# A minibinder against a PHB depolymerase family esterase

Our target was an alphaproteobacterial esterase of the PHB depolymerase family, possibly a single domain of the full protein. The site was built mostly from loops, with aromatic side chains set among polar and charged ones.

The target sequence: MFFEKYPSAVRAALLASALVAGPASADDQSGCGEEIPCNVDNGEYYIHLPENLDDSSPLGAIFYLHGHRGKAVNAIRNKGFQRMADDLGVAFVAVQGVNGTWSFPTAPRNLRDEPVFFDTVLSDLENRFGIDRDRTMLSGFSSGGFMTWYIACEDSDRFSGYAPIAGAFWEPLPDTCPAENPYLFHVHGTSDTVVPLAGRWLGGGKWKQGDVFESFDVWRRQNGLVEEQSQKLSDGNLECERWAPEEGLFELCLHTGGHSVEAKWIKRAWNELGTIKGWDRKS

The starting binder, 66 residues long: MEKLTKEELERAIALIKEFNPDFDLEKMDAFYIQMLVDKVLNKAIKNGDKEDYRIAEKFLDNYFPF

Structure prediction before any mutation:
Amino acid sequence: MFFEKYPSAVRAALLASALVAGPASADDQSGCGEEIPCNVDNGEYYIHLPENLDDSSPLGAIFYLHGHRGKAVNAIRNKGFQRMADDLGVAFVAVQGVNGTWSFPTAPRNLRDEPVFFDTVLSDLENRFGIDRDRTMLSGFSSGGFMTWYIACEDSDRFSGYAPIAGAFWEPLPDTCPAENPYLFHVHGTSDTVVPLAGRWLGGGKWKQGDVFESFDVWRRQNGLVEEQSQKLSDGNLECERWAPEEGLFELCLHTGGHSVEAKWIKRAWNELGTIKGWDRKS
Amino acid sequence: MEKLTKEELERAIALIKEFNPDFDLEKMDAFYIQMLVDKVLNKAIKNGDKEDYRIAEKFLDNYFPF
Repeated sequence: MFFEKYPSAVRAALLASALVAGPASADDQSGCGEEIPCNVDNGEYYIHLPENLDDSSPLGAIFYLHGHRGKAVNAIRNKGFQRMADDLGVAFVAVQGVNGTWSFPTAPRNLRDEPVFFDTVLSDLENRFGIDRDRTMLSGFSSGGFMTWYIACEDSDRFSGYAPIAGAFWEPLPDTCPAENPYLFHVHGTSDTVVPLAGRWLGGGKWKQGDVFESFDVWRRQNGLVEEQSQKLSDGNLECERWAPEEGLFELCLHTGGHSVEAKWIKRAWNELGTIKGWDRKS
Repeated sequence: MEKLTKEELERAIALIKEFNPDFDLEKMDAFYIQMLVDKVLNKAIKNGDKEDYRIAEKFLDNYFPF
């Protein structure tokens, strides 16, 4: 038959199918960002690049770790976070937890080596988007706040600074942190009932969220400081205490609200970090 | 730990709906659910509603164990 004597059409159809199915652009990832996640070996992230990229300046990044059962795709779509990133001229990176959670040392489950995963993401950001690895801040809300504290404790040089919100260490608190002192800016609500400042028993008494003030005492003891040696300041509705050893800084800011995260608190932390580090101060 | 009974789940949802009538456990982002539960817990504390506090805390522990 005329069709069957035309192996070229069959081969062309198979070649066209192979071309369509086979080598989609080198990683199917060439368009990853806000709509399509960027994949790495052991997870995924979303990224929002600032509207007015300036090739003459290093591009920094804010990592955001969601709360329990959270989705990075919802964080990246948050207009408040996007506007924060645009105003600061930084990338906003929403990182996905495994099954909506983080595997910090005291966590109920160990589903991923999170320090290795964050290093993998940092390398991918540098290679794919030209992120300056020395201009990064790790932020996290709730269980993402727990994870932020444990990263800062393990290796404070992994990120330039840390902005945990509504979450700190779990019990048993570390006696000391292996890391040098972080640049850490913690925000917490005094009416928070999900992660209370004093901590909370979980799992019928199997686990306990630690006391936030005792979590700060880990840093103070490591530096020979006591609670009373703080600098006190007010910033809008935040009442803050700050300890500044010879290297590093750790700050606790309290508001009267409940369990929440606001882009303005992350923006504040970035601006404080940028001032300390001597970065560009476009606010 | 202890699972919510059907009655306890229905009460927890009703308490949450006092703050957001459109609450949908299956569709709403976990961030907003946590914020609503926090409001329920704070109201129960303010009013001395020990049973409502117990139910909301149990809901929190079942849905957000961390």

Every structure and binding effect here was inferred by computation, and none was observed in an experiment. A script chose the changes, always applying them to the best design so far.

## The second helix and the tail

We began with Q34L, Y63E and F66M. When these were modeled together, the complex was destabilized. In the binder's second helix, Q34 had hydrogen-bonded to target H259 and the backbone of H68, and leucine only grazed them. In the third helix, E63 gained a backbone hydrogen bond to target R69. In the tail, M66 kept target H68 and W170 but lost P108. We could not apportion the blame.

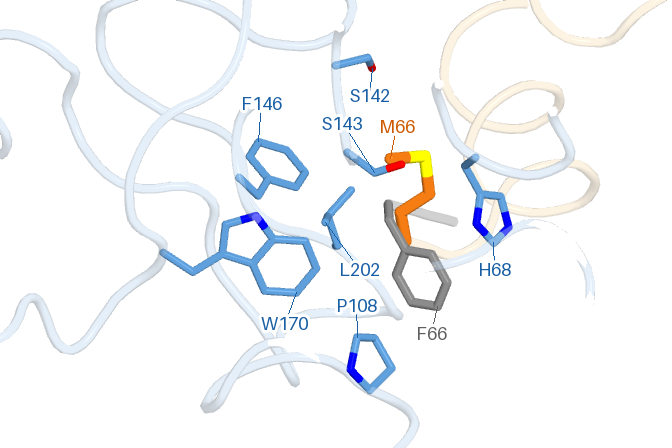
F66M near target H68, P108 and W170, with the old side chain gray, the new one orange and target residues blue. Each close-up shows one of several predicted models, with close polar atoms joined by dashes; the description keeps to bonds found in a majority of the models.

With D38N, the predicted grip loosened. Binder D38, in the second helix, hydrogen-bonded to target T193 and the H259 backbone, but sat near the like charge of D192. Asparagine removed that repulsion, kept the bonds and added one to the backbone of target S191. The contacts did not explain the loss.

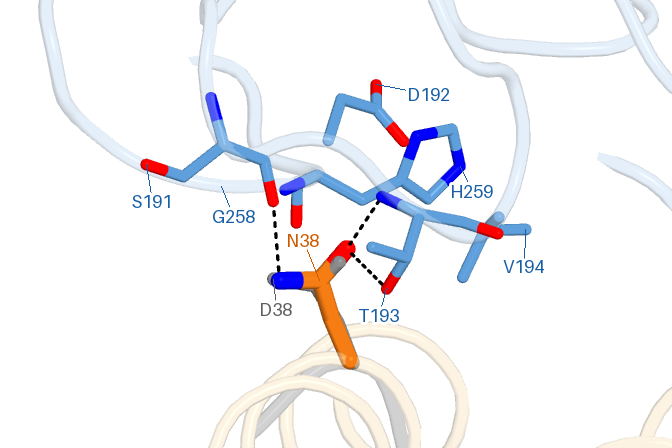
D38N among target S191, D192, T193 and H259.

The next mutant, F64Y, was classed as affinity-reducing in the prediction. Both rings at this tail position lay against target H68 and R69, but binder Q34 lost its bond to the H68 backbone. The added hydroxyl may have disturbed its neighbors.

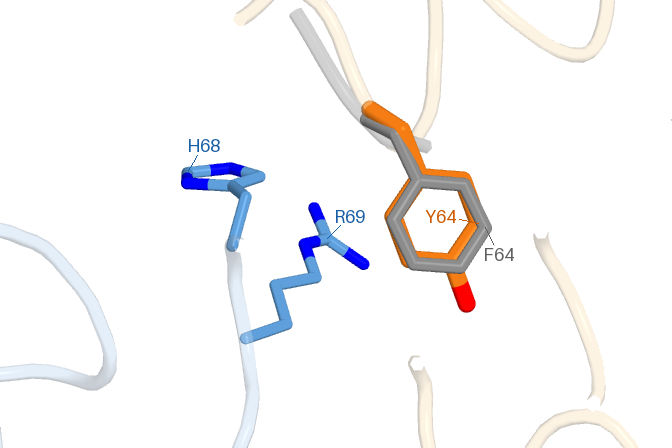
F64Y beside target H68 and R69.

The mutant with D29I and P65Q lost a great deal of predicted affinity, and could not be placed reliably on the target. Binder D29, in the loop before the second helix, had hydrogen-bonded to target N74, which an isoleucine side chain cannot do. Binder P65 had rested on target H68 and probably stiffened the tail. Either loss could have mattered.

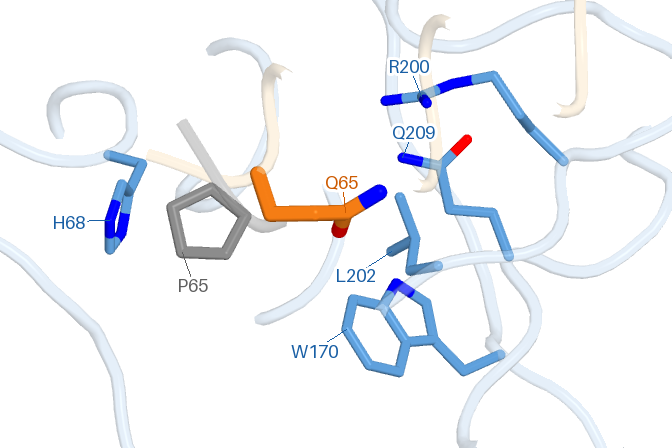
P65Q laid onto the earlier design's pose, near target H68, W170 and L202.

Given M1H, F31I and F66M, the binder was expected to bind less strongly. Position 1 made no lasting contact either way. In the second helix, I31 kept target F141 but traded V261 for G67 and G70, while binder D29 stopped packing against target N74. M66 reached additional target residues, including F104, F146 and L202, so a broader contact did not guarantee a better design.

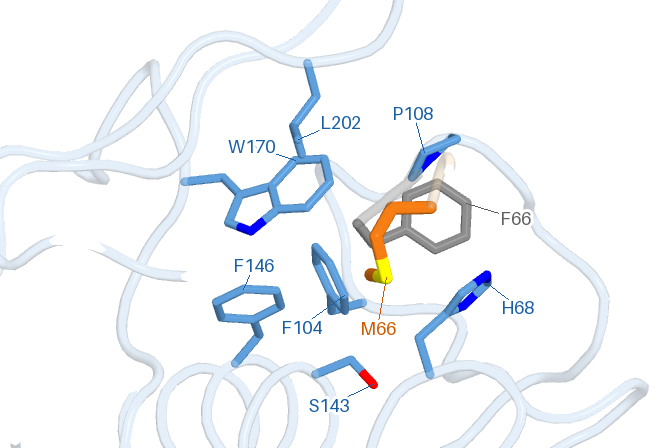
F66M among target H68, F104, F146, W170 and L202.

## Around target T193

When I45F was modeled, the complex was greatly destabilized, and no trustworthy pose emerged. Binder I45, in the second helix, had only brushed target T193. Perhaps the larger ring crowded that edge or upset the binder's own packing.

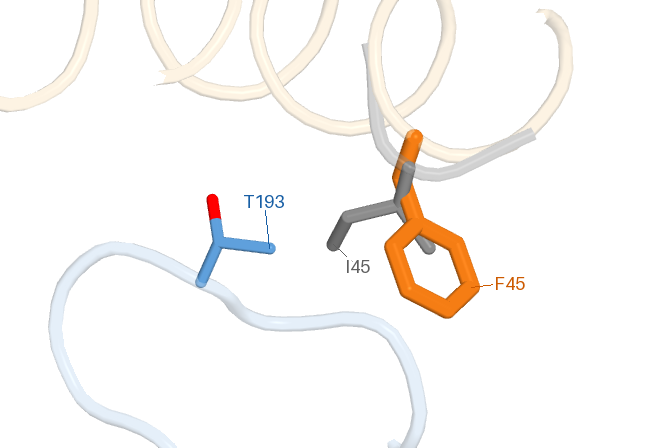
I45F beside target T193.

The predicted grip of the D38E mutant loosened sharply, again leaving its position uncertain. Glutamate kept the charge but added a carbon, which may have overshot the hydrogen bonds to target T193 and H259. Taken with D38N, this suggested that both length and chemistry mattered here.

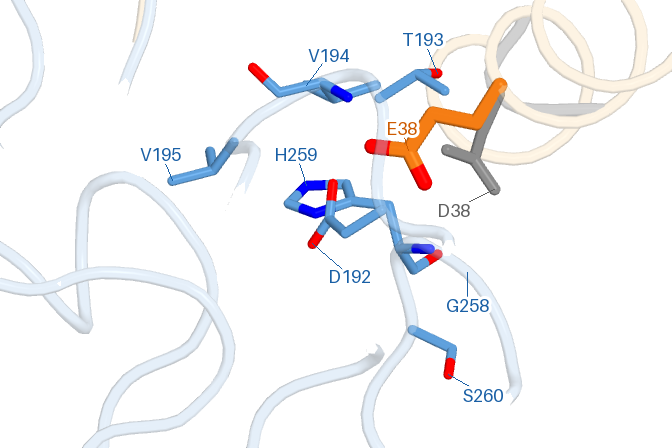
D38E laid onto the earlier design's pose, near target D192, T193 and H259.

## The aromatic contacts

For F66Q, the computed verdict was reduced affinity. Glutamine kept target P108 and W170, and exchanged H68 for L202. A polar amide was probably a poor substitute for a ring on this largely nonpolar surface.

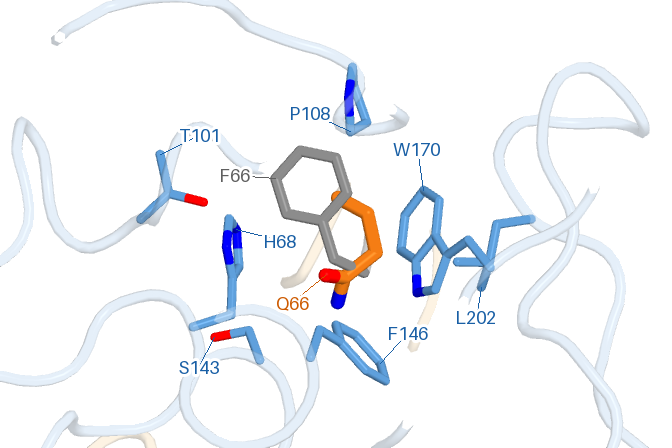
F66Q near target H68, P108, W170 and L202.

The mutant combining F31K, Y63H and F66I lost much of its predicted affinity and had no dependable pose. It put a charge where binder F31 had met target F141 and V261, replaced the lightly touching Y63, and removed the ring at 66. None of these could be singled out.

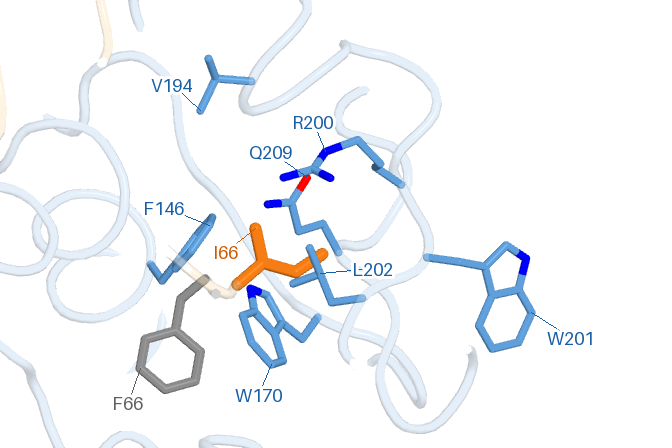
F66I laid onto the earlier design's pose, near target F146, W170 and L202.

With F31S alone, the binder was expected to bind more strongly. Serine gave up target V261 but still touched F141, and binder M35 now packed against F141 too. A small side chain may have let the helix settle closer. This became the best design so far, and S31 was carried forward.

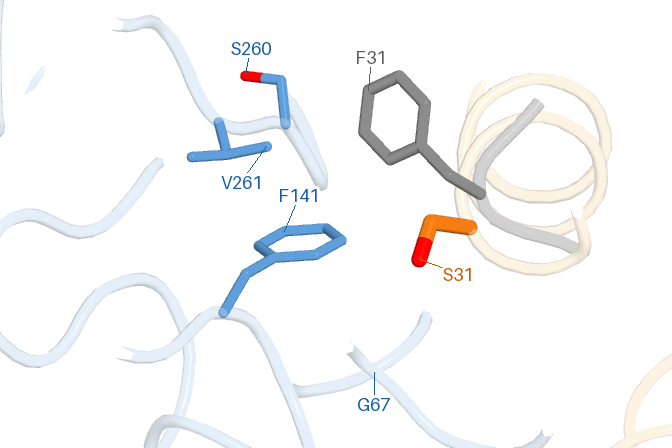
F31S near target G67, F141 and V261.

## Facing target R69 and R200

When Y63E was modeled on that design, the complex was destabilized. Binder Y63 had scarcely reached target R69, whereas glutamate made both a salt bridge and a backbone hydrogen bond to it. The new contacts looked attractive and did not account for the result.

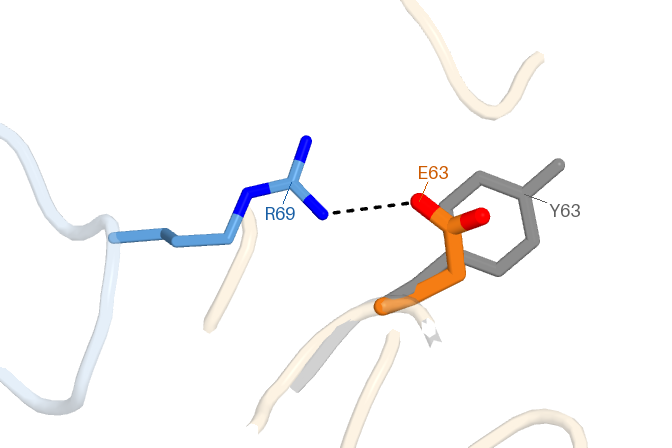
Y63E beside target R69.

With Q34L and E57K together, the predicted grip tightened. L34 gave up the bond to the target's H68 backbone and only skimmed H68, V194 and H259. In the third helix, E57 had made no lasting contact, and K57 sat near the like charge of target R200.

Neither looked helpful locally, but the neighbors shifted. Binder L60 now packed on target R200, binder Y63 on R69, and binder F64 left R69 and gained F146. That repacking may explain the gain, though neither change could be credited alone. Both were kept in the best design so far.

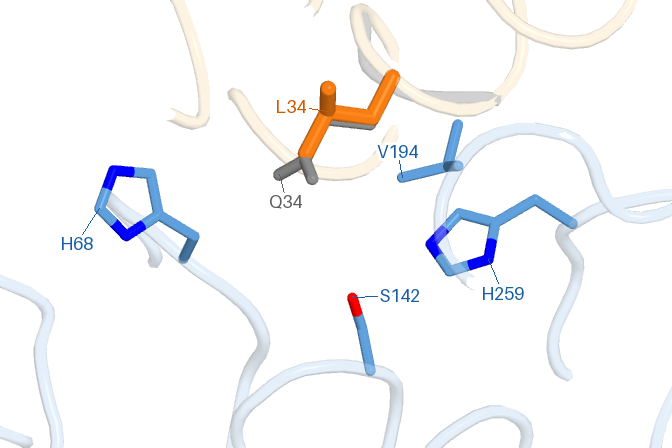
Q34L near target H68, V194 and H259.

On this new background, Y63E was classed as affinity-reducing by the model. Tyrosine had leaned on target R69 and made backbone hydrogen bonds to H68 and R69. Glutamate kept only the bond to R69, and binder F64 lost target H68, F146 and V194. Those losses may have contributed this time.

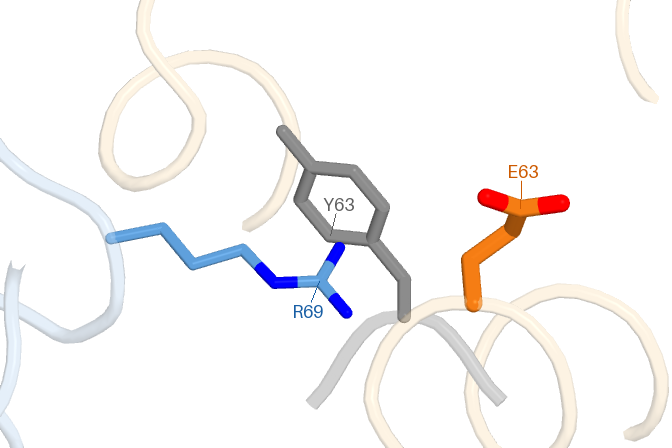
Y63E next to target R69.

The mutant with A30G, K50E and Y63E gained predicted affinity. At the start of the second helix, A30 had packed against target R69, and glycine now made a backbone-to-backbone hydrogen bond with it. Position 50, in the third helix, stayed clear of the target. E63 formed a salt bridge with R69, giving up tyrosine's packing and its bond to H68.

Nearby, binder D29 gained contact with target G70 and a bond to the K71 backbone, and binder S31 bonded to the backbone of target G67. Binder F64 lost target F146, V194 and a backbone bond to R200. Removing the methyl at 30 may have allowed a closer approach, but that change was never isolated. All three were kept.

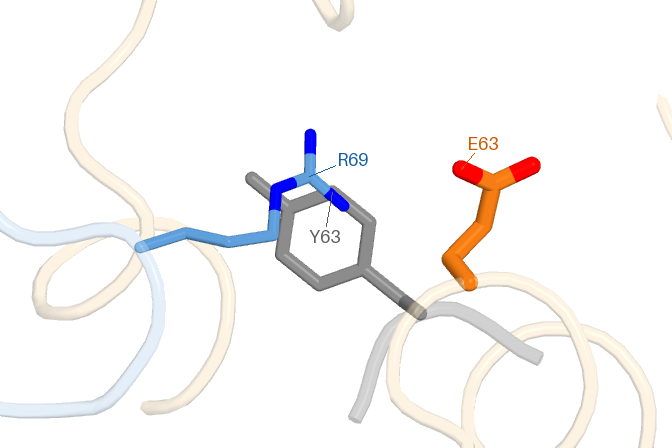
Y63E with target R69.

## What the target wants

That mutant was the overall best. It carried A30G, F31S, Q34L, K50E, E57K and Y63E, and was predicted to bind far better than the start, with a confidently modeled interface.

Its sequence: MEKLTKEELERAIALIKEFNPDFDLEKMDGSYILMLVDKVLNKAIKNGDEEDYRIAKKFLDNEFPF

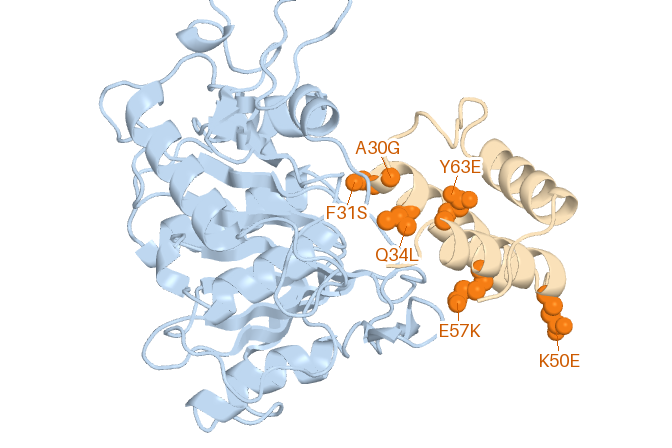
The whole final complex, with the target pale blue, the binder pale orange and side chains that differ from the start as orange spheres.

The predictions favored small binder residues at 30 and 31, hydrogen-bonding to the target's backbone at R69 and G67, with D29 reaching target K71 and N74. They favored aspartate at 38 against target T193 and H259, and phenylalanine at 64 and 66 around target H68.

Nonpolar binder residues supplied further packing, with M35 on target F141, and L34 and L60 on V194. Binder D61 paired with target R200. Binder L41 and N42 met target T193 and S191, although these, like M35, L60 and D61, were never varied.

The predictions argued against asparagine or glutamate at 38, phenylalanine at 45, tyrosine at 64 and glutamine at 66. Glutamate at 63 was favored only alongside A30G and K50E, so a salt bridge to target R69 was not enough by itself.